A binder for this site on the YpoC-like domain-containing protein from Bacillaceae faces a mixed surface. Leucine, isoleucine and phenylalanine lie among glutamates and lysines on helices and neighboring loops, so the problem is to cover nonpolar groups without cutting charges off from water or a partner.

Target sequence: MAKRSEEISRLLEEWENIKNHLNQLFQERDTKNASKWMEKGIGLFEQFLLWTNEGALTPNDSIPNHQLTYKPVNIDERLAFIKARPALYHSYRQLSELMVEQEKLFAKKNIVKKNV

Starting nanobody (VHH): EVQLVESGGGLVQAGGSLRLFCAASGFTIRHYIMAWLRQAPGKRREWVAYILIRGIADYADSVRDRFTISRDNAKNTVSLQMNSLKPEDTAIYFCAAIGLALSPDTGSLVPNNHWGQGTQVTVSS

Here is the predicted structure of the unmutated complex.
Amino acid sequence: MAKRSEEISRLLEEWENIKNHLNQLFQERDTKNASKWMEKGIGLFEQFLLWTNEGALTPNDSIPNHQLTYKPVNIDERLAFIKARPALYHSYRQLSELMVEQEKLFAKKNIVKKNV
Amino acid sequence: EVQLVESGGGLVQAGGSLRLFCAASGFTIRHYIMAWLRQAPGKRREWVAYILIRGIADYADSVRDRFTISRDNAKNTVSLQMNSLKPEDTAIYFCAAIGLALSPDTGSLVPNNHWGQGTQVTVSS
């Protein structure tokens, strides 16, 4: 019944693990390994984006990010910057913000009035 | 079998504090965004606070800096600490779990939300 919520929860747990690695790698200024872990984080965000949008359930494929109903503002520009410069701490900060923004969008979309 | 039960409501003087609790049974809150909503007499229900799966909270402007939402996944509970209470905080407070499921028939995303019955908070001047 709540299978998508379990999938999302496990994705977010994996993101926390990736953040722990990234925090240490950036603190050590290990930009080569930070870039590799950022690629993993970007992939998780893109999966999260699809899993929280109905378009991700079509049998033929994912839809482009700009066509998604529930997405952060300026998502295409922000992701392009992050993908072009994954070793920057600013890119990590932006990716972290995107993850939170998407979870908040999911929350706001699904908060409904309780009627009796 | 799935249930959310609020407790901790009551009568309190303006400026006072109160802590609400929400206990879940029949499911684990770990996979849900948890929220508190309230409904004052004659008004529409409004959201008060929510706390994300990983614990980041957000608040309605009217309660920001006065209310704190917390979750305890191990105890399967959510709480709302309410400080500096005002008469306009008088309402029935509801706990909610906000989630998604896939319909086995269509494969479409559908809401999978659970709601409590509410607890009364009354703030006297």

All structures and effects on binding here are computed rather than measured, and may be mistaken. Residues are numbered sequentially along each chain, not by an antibody scheme. Every mutation is in the binder, and each variant is made from and compared with the reference, the best design so far.

## I33L

In CDR1, I33L replaces an isoleucine that rests against target Phe106 and Ala107. The variant brings no predicted gain or loss and is not kept. Leucine reaches the same residues, so either shape seems tolerable, although the pose shifts: binder Tyr32 gains a hydrogen bond to target Glu6, while binder Leu100 loses its backbone pairing with target Ser5.

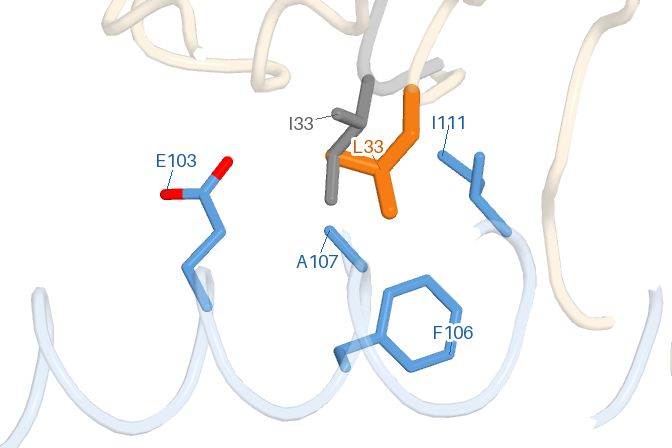
I33L near target Phe106 and Ala107, with the old side chain gray, the new one orange and target residues blue. Each close-up shows one of several predicted models, with close polar atoms joined by dashes; the text goes by what most predictions agree on, which may be fewer bonds.

## L52Y

L52Y changes a CDR2 leucine lying against target Glu103 and Lys104. Taken on its own, it appears to strongly disfavor binding in the prediction. No reliable pose emerges, but a phenol ring may be too bulky this close to the helix.

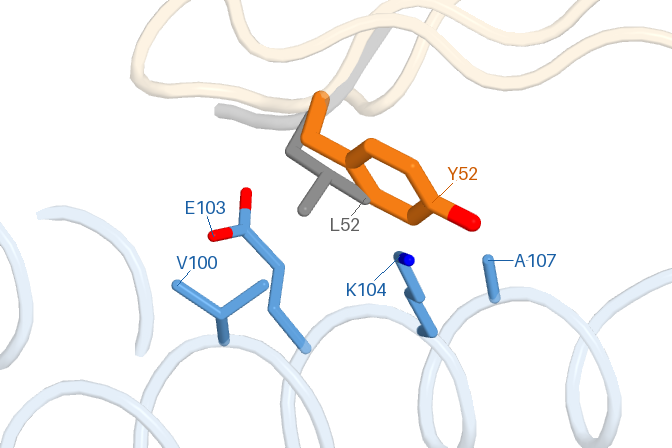
L52Y beside target Glu103 and Lys104.

## I98H

I98H alters a CDR3 isoleucine that contacts target Asn110 and Ile111. With it, the binder is predicted to grip the target worse. Its placement is uncertain; a polar imidazole is plausibly a poorer partner for target Ile111.

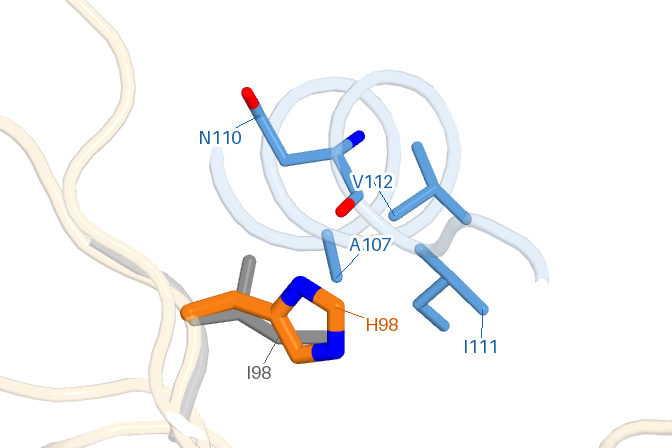
I98H laid onto the earlier design's pose, near target Asn110 and Ile111.

## I53Q

I53Q replaces a CDR2 isoleucine that touches target Ser9 and Leu12 and hydrogen-bonds through its backbone to target Glu103. The variant is dropped, with far weaker predicted binding. The model cannot place it reliably, though an amide would probably cover target Leu12 less well than a hydrocarbon does.

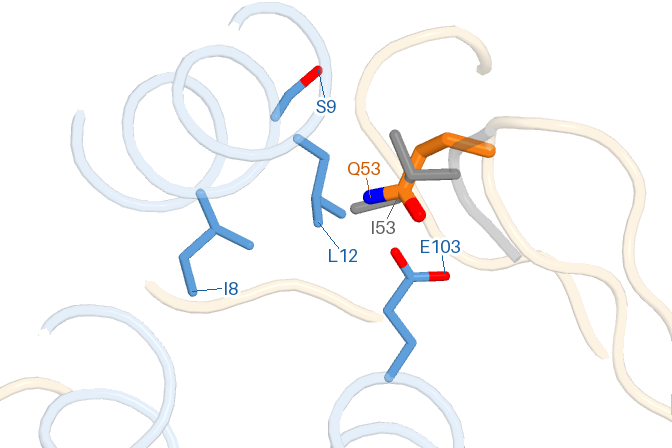
I53Q among target Ile8, Ser9, Leu12 and Glu103.

## L100D

In CDR3, L100D changes a leucine that sits against target Arg4 and Phe106 and pairs its backbone with that of target Ser5. By itself, the mutation is predicted to disfavor binding. The new contacts are unresolved, but stripping water from a carboxylate beside a phenyl ring is likely to be costly.

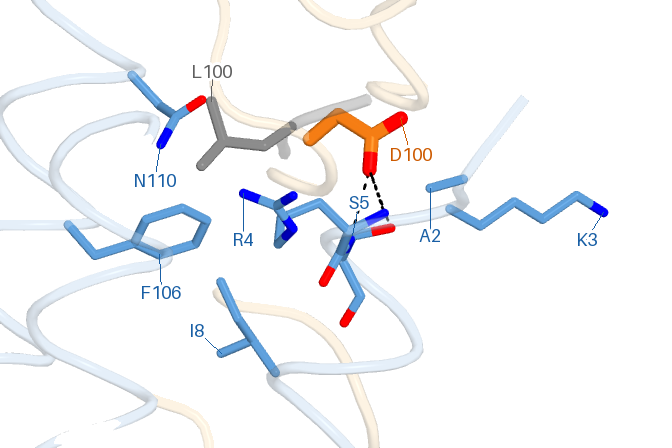
L100D near target Arg4, Ser5 and Phe106.

## L52G

L52G removes the side chain that meets target Glu103 and Lys104. Without it, the binder's modelled grip is far worse. No dependable pose results; glycine presumably gives up packing and may also loosen CDR2.

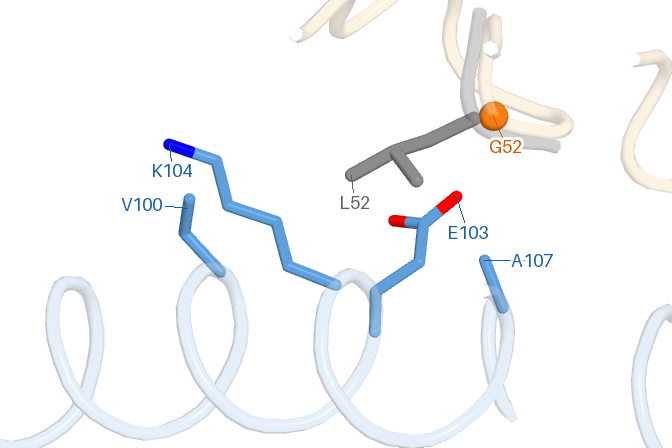
L52G facing target Glu103 and Lys104.

## Y50F, L52Y, D58I and G107K

This variant combines Y50F, L52Y and D58I in CDR2 with G107K in CDR3. Binder Tyr50 contacts target Ala107 and Ile111, and binder Leu52 meets target Glu103 and Lys104. The binder's Asp58 has no steady partner, while its Gly107 grazes target Leu57.

The variant is dropped, as it is expected to bind far worse. Its pose is uncertain. L52Y is damaging alone and could account for the loss, leaving the other mutations unjudged.

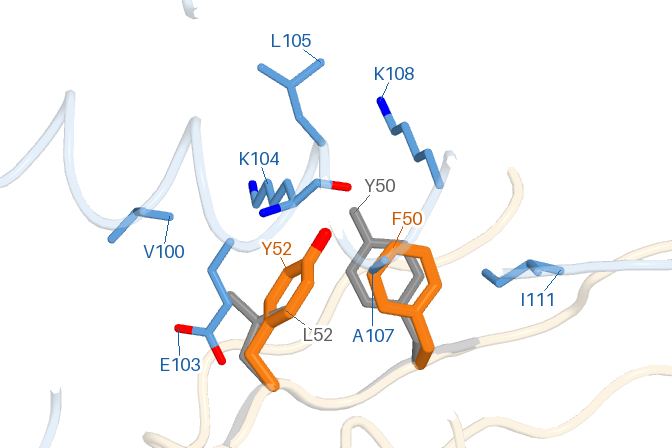
L52Y and Y50F laid onto the earlier design's pose, near target Glu103, Lys104, Ala107 and Ile111.

## R54D

R54D reverses the charge of a CDR2 arginine lying along target Leu12 and Glu16. Taken alone, it appears to weaken computed binding greatly. Repulsion from target Glu16 is a reasonable guess, with no trustworthy pose to confirm it.

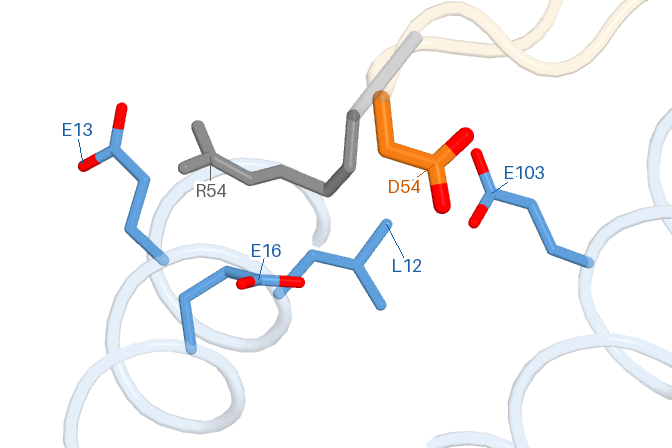
R54D near target Leu12, Glu13 and Glu16.

## L100F

L100F puts an aromatic ring where leucine meets target Arg4 and Phe106 and bonds through its backbone to target Ser5. With this mutation, the binder is expected to hold the target less well. The geometry is unresolved, but since aspartate also loses ground here, shape probably matters as well as nonpolar character.

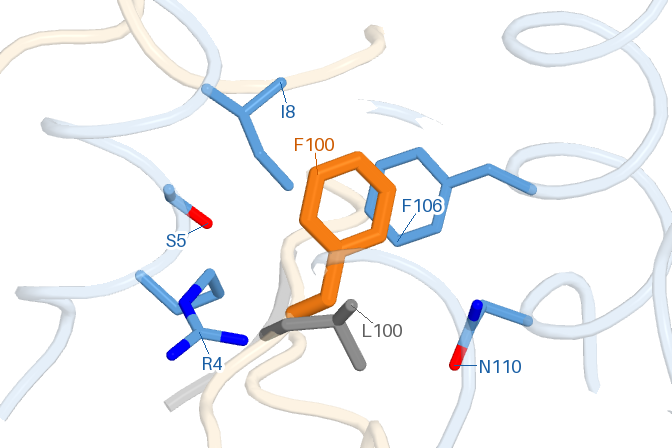
L100F laid onto the earlier design's pose, beside target Arg4, Ser5 and Phe106.

## L52F

L52F gives phenylalanine the place of the leucine against target Glu103 and Lys104. The variant is dropped, with predicted binding much poorer. It has no reliable pose. Tyrosine, phenylalanine and glycine all fare badly, suggesting a space that needs filling but cannot take a ring.

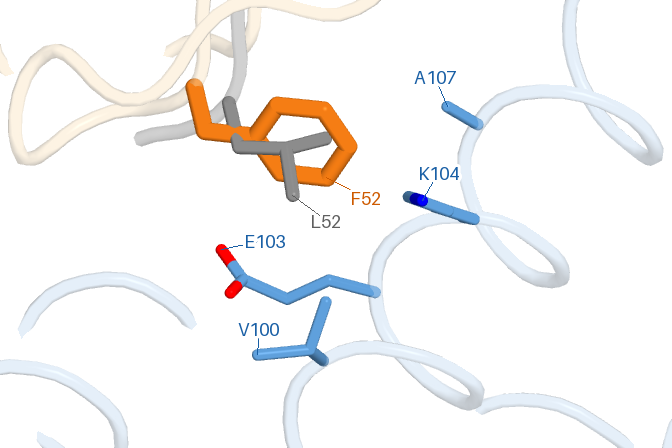
L52F beside target Glu103 and Lys104.

## R30S

R30S shortens a CDR1 residue that forms a salt bridge with target Glu13. Taken on its own, it appears to strongly favor binding in the model, and the variant becomes the reference.

Serine makes no steady contact. Elsewhere, binder Ile33, Leu37 and Tyr50 gain contacts with target Glu103, Ile111 and Lys108, respectively, while some packing against target Arg4, Ser5 and Leu12 disappears. Releasing the bridge may let the binder settle differently, but these contacts do not clearly explain so large a gain.

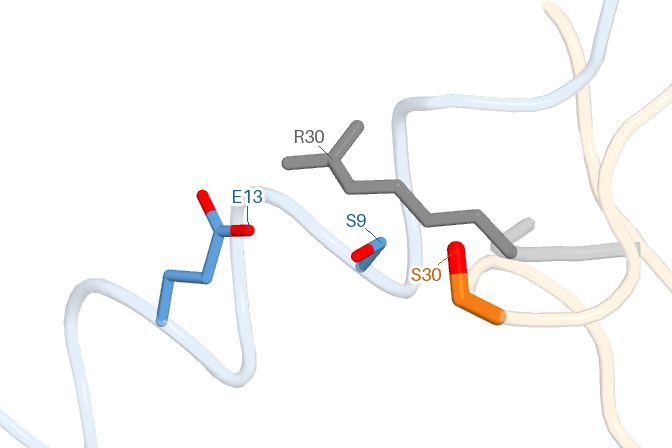
R30S near target Ser9 and Glu13.

## D58E

D58E lengthens a CDR2 aspartate that has no lasting target contact. With it, the predicted grip is about the same, and the reference stands. Glutamate reaches target Lys104 and forms a salt bridge, whose benefit may be offset by lost hydration and side-chain freedom.

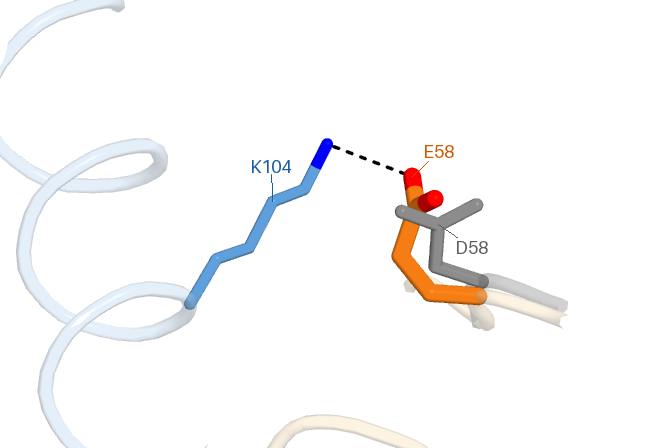
D58E beside target Lys104.

## Y50E

Y50E replaces a tyrosine that now spans target Lys104, Ala107, Lys108 and Ile111. The variant is dropped, being predicted to bind far worse. It cannot be placed with confidence. Despite the nearby lysines, a charge may be poorly tolerated over target Ala107 and Ile111.

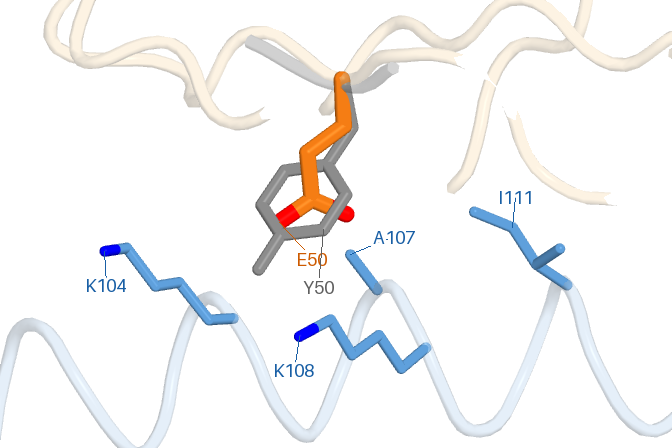
Y50E facing target Lys104, Ala107, Lys108 and Ile111.

## Y50T, D58E, S108Y and N112D

Y50T shrinks that same tyrosine, alongside D58E and the CDR3 mutations S108Y and N112D. Binder Asp58 and Ser108 lack steady partners, and binder Asn112 only brushes target Arg4 and Ser5. Taken together, the mutations are predicted to favor binding, and all join R30S in the reference.

Binder Thr50 just skims target Ala107 and Ile111, so a ring there is dispensable in this setting. Binder Glu58 lies against target Lys104 and forms a salt bridge with target Lys108. In CDR3, Tyr108 meets target Ala56, and Asp112 hydrogen-bonds to target Ser5. These contacts may outweigh the lost packing, but no single mutation can take the credit; D58E alone is about neutral.

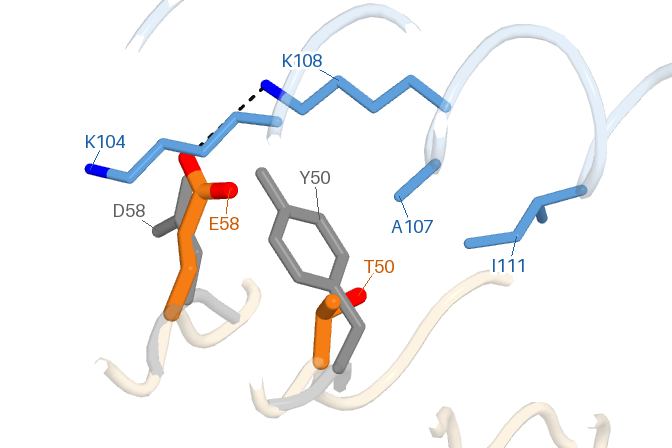
Y50T and D58E near target Lys104, Ala107, Lys108 and Ile111.

## N113V

N113V replaces a CDR3 asparagine that both touches and hydrogen-bonds to target Asn110. With it, the binder is predicted to grip better, and the mutation is carried forward.

Valine keeps the contact without the hydrogen bond. Target Arg4 gains a bond to the backbone of binder Gly26 and packing from binder Phe27 and Tyr32, while binder Ile98 and Leu109 lose contact with target Ala107 and Glu7, respectively. The benefit may therefore be indirect.

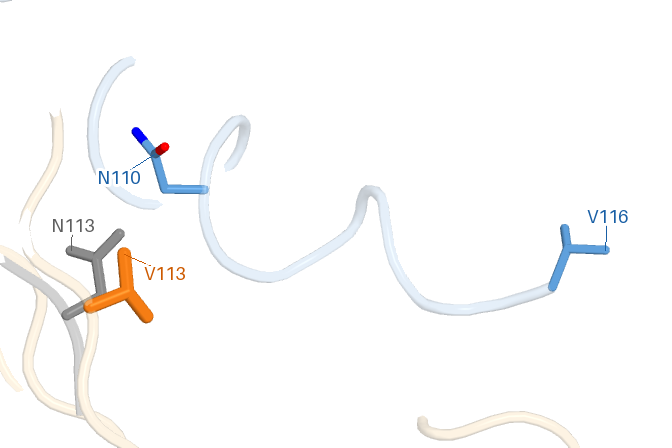
N113V beside target Asn110.

## I53T

I53T changes the isoleucine that now covers target Ile8 and Leu12, its backbone bonded to target Glu103. The variant is dropped for weaker predicted binding. Threonine keeps that bond and adds another to the same glutamate, but loses the nonpolar packing. Contacts from binder Gly26 to target Arg4 and binder Leu100 to target Trp51 also go. As with glutamine, polarity seems a poor substitute for hydrocarbon here.

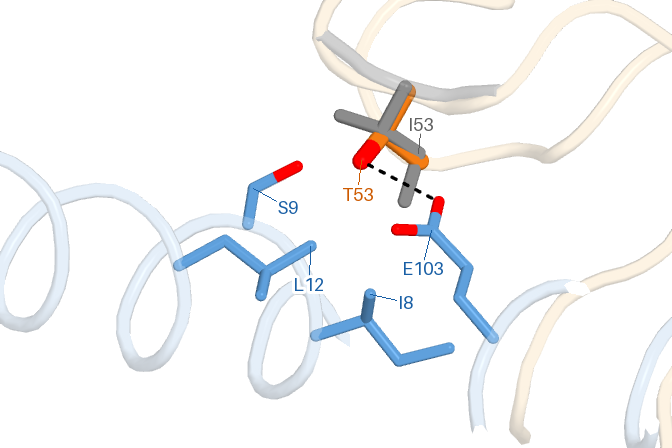
I53T among target Ile8, Leu12 and Glu103.

## G26W

G26W adds a large side chain to the CDR1 glycine whose backbone bonds to target Arg4. On its own, it appears binding-neutral in the prediction and is not adopted. Tryptophan only grazes that arginine and the bond is gone, suggesting that this contact contributes little.

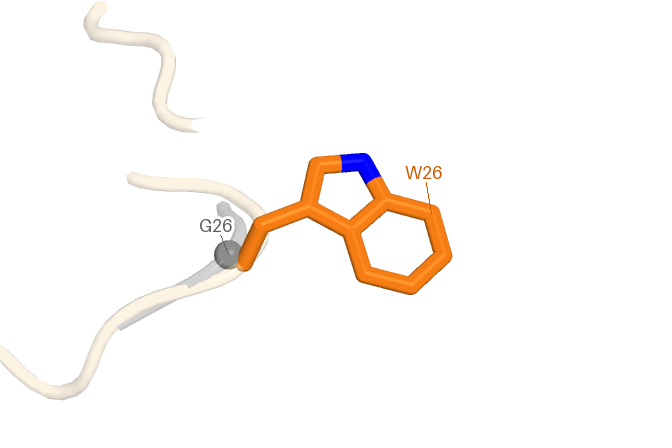
G26W, with no target residue close enough to be drawn.

## I53Y

I53Y substitutes tyrosine for the isoleucine against target Ile8 and Leu12, with its backbone bond to target Glu103. With it, the computed grip is worse, and the reference stays. Tyrosine touches all three residues, but the backbone bond is lost, as are contacts from binder Ile33 to target Phe106 and binder Ala101 to target Ala2. The ring probably nudges the loop out of position.

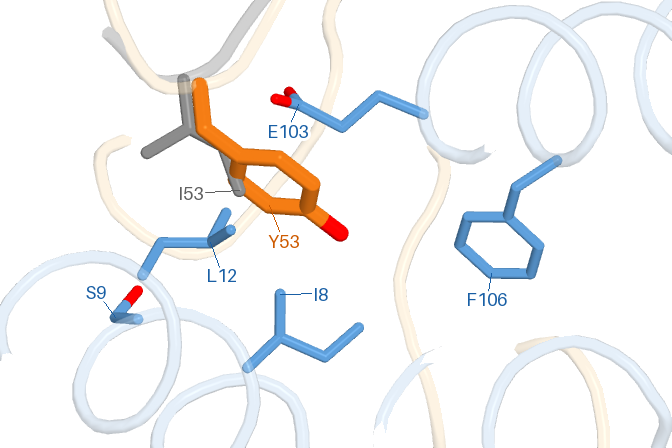
I53Y among target Ile8, Leu12, Glu103 and Phe106.

## The design and its target

The best design overall carries R30S, Y50T, D58E, S108Y, N112D and N113V. It is predicted to bind far better than the starting nanobody, and its interface is modelled with confidence.

Final sequence: EVQLVESGGGLVQAGGSLRLFCAASGFTISHYIMAWLRQAPGKRREWVATILIRGIAEYADSVRDRFTISRDNAKNTVSLQMNSLKPEDTAIYFCAAIGLALSPDTGYLVPDVHWGQGTQVTVSS

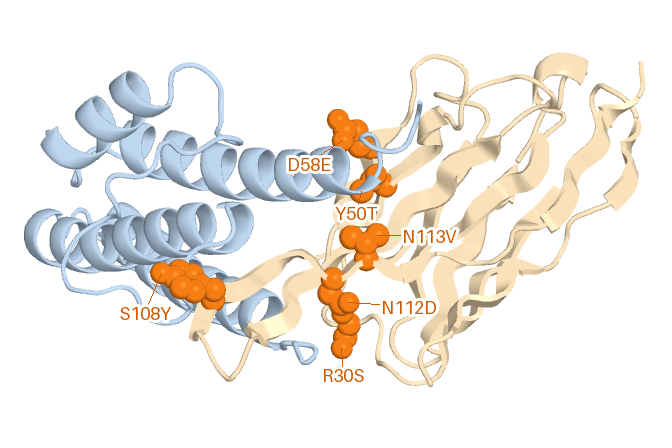
The final complex, with the target pale blue, the binder pale orange and side chains that differ from the start shown as orange spheres.

The predictions favor medium-sized aliphatic side chains at the heart of the interface: binder Leu52 against target Glu103 and Lys104, binder Ile53 over target Ile8 and Leu12, binder Ile98 against target Phe106, Asn110 and Ile111, and binder Leu100 against target Trp51 and Phe106. Every replacement tried at these positions lowers predicted binding. Around them, binder framework residues Leu37, Trp47 and Trp115 cover target Ile111, and the CDR3 backbone pairs with target Lys3, Ser5, Gly55 and Leu57, though these contributions are not tested separately.

Elsewhere on the binder, the predictions prefer serine to arginine at 30 and valine to asparagine at 113, and they support Thr50, Glu58, Tyr108 and Asp112 as a set. They disfavor rings at 52, 53 and 100, glycine at 52, polar replacements at 53 and 98, and acids at 50, 54 and 100. On this surface, they reward well-fitted nonpolar packing more consistently than an extra salt bridge or hydrogen bond.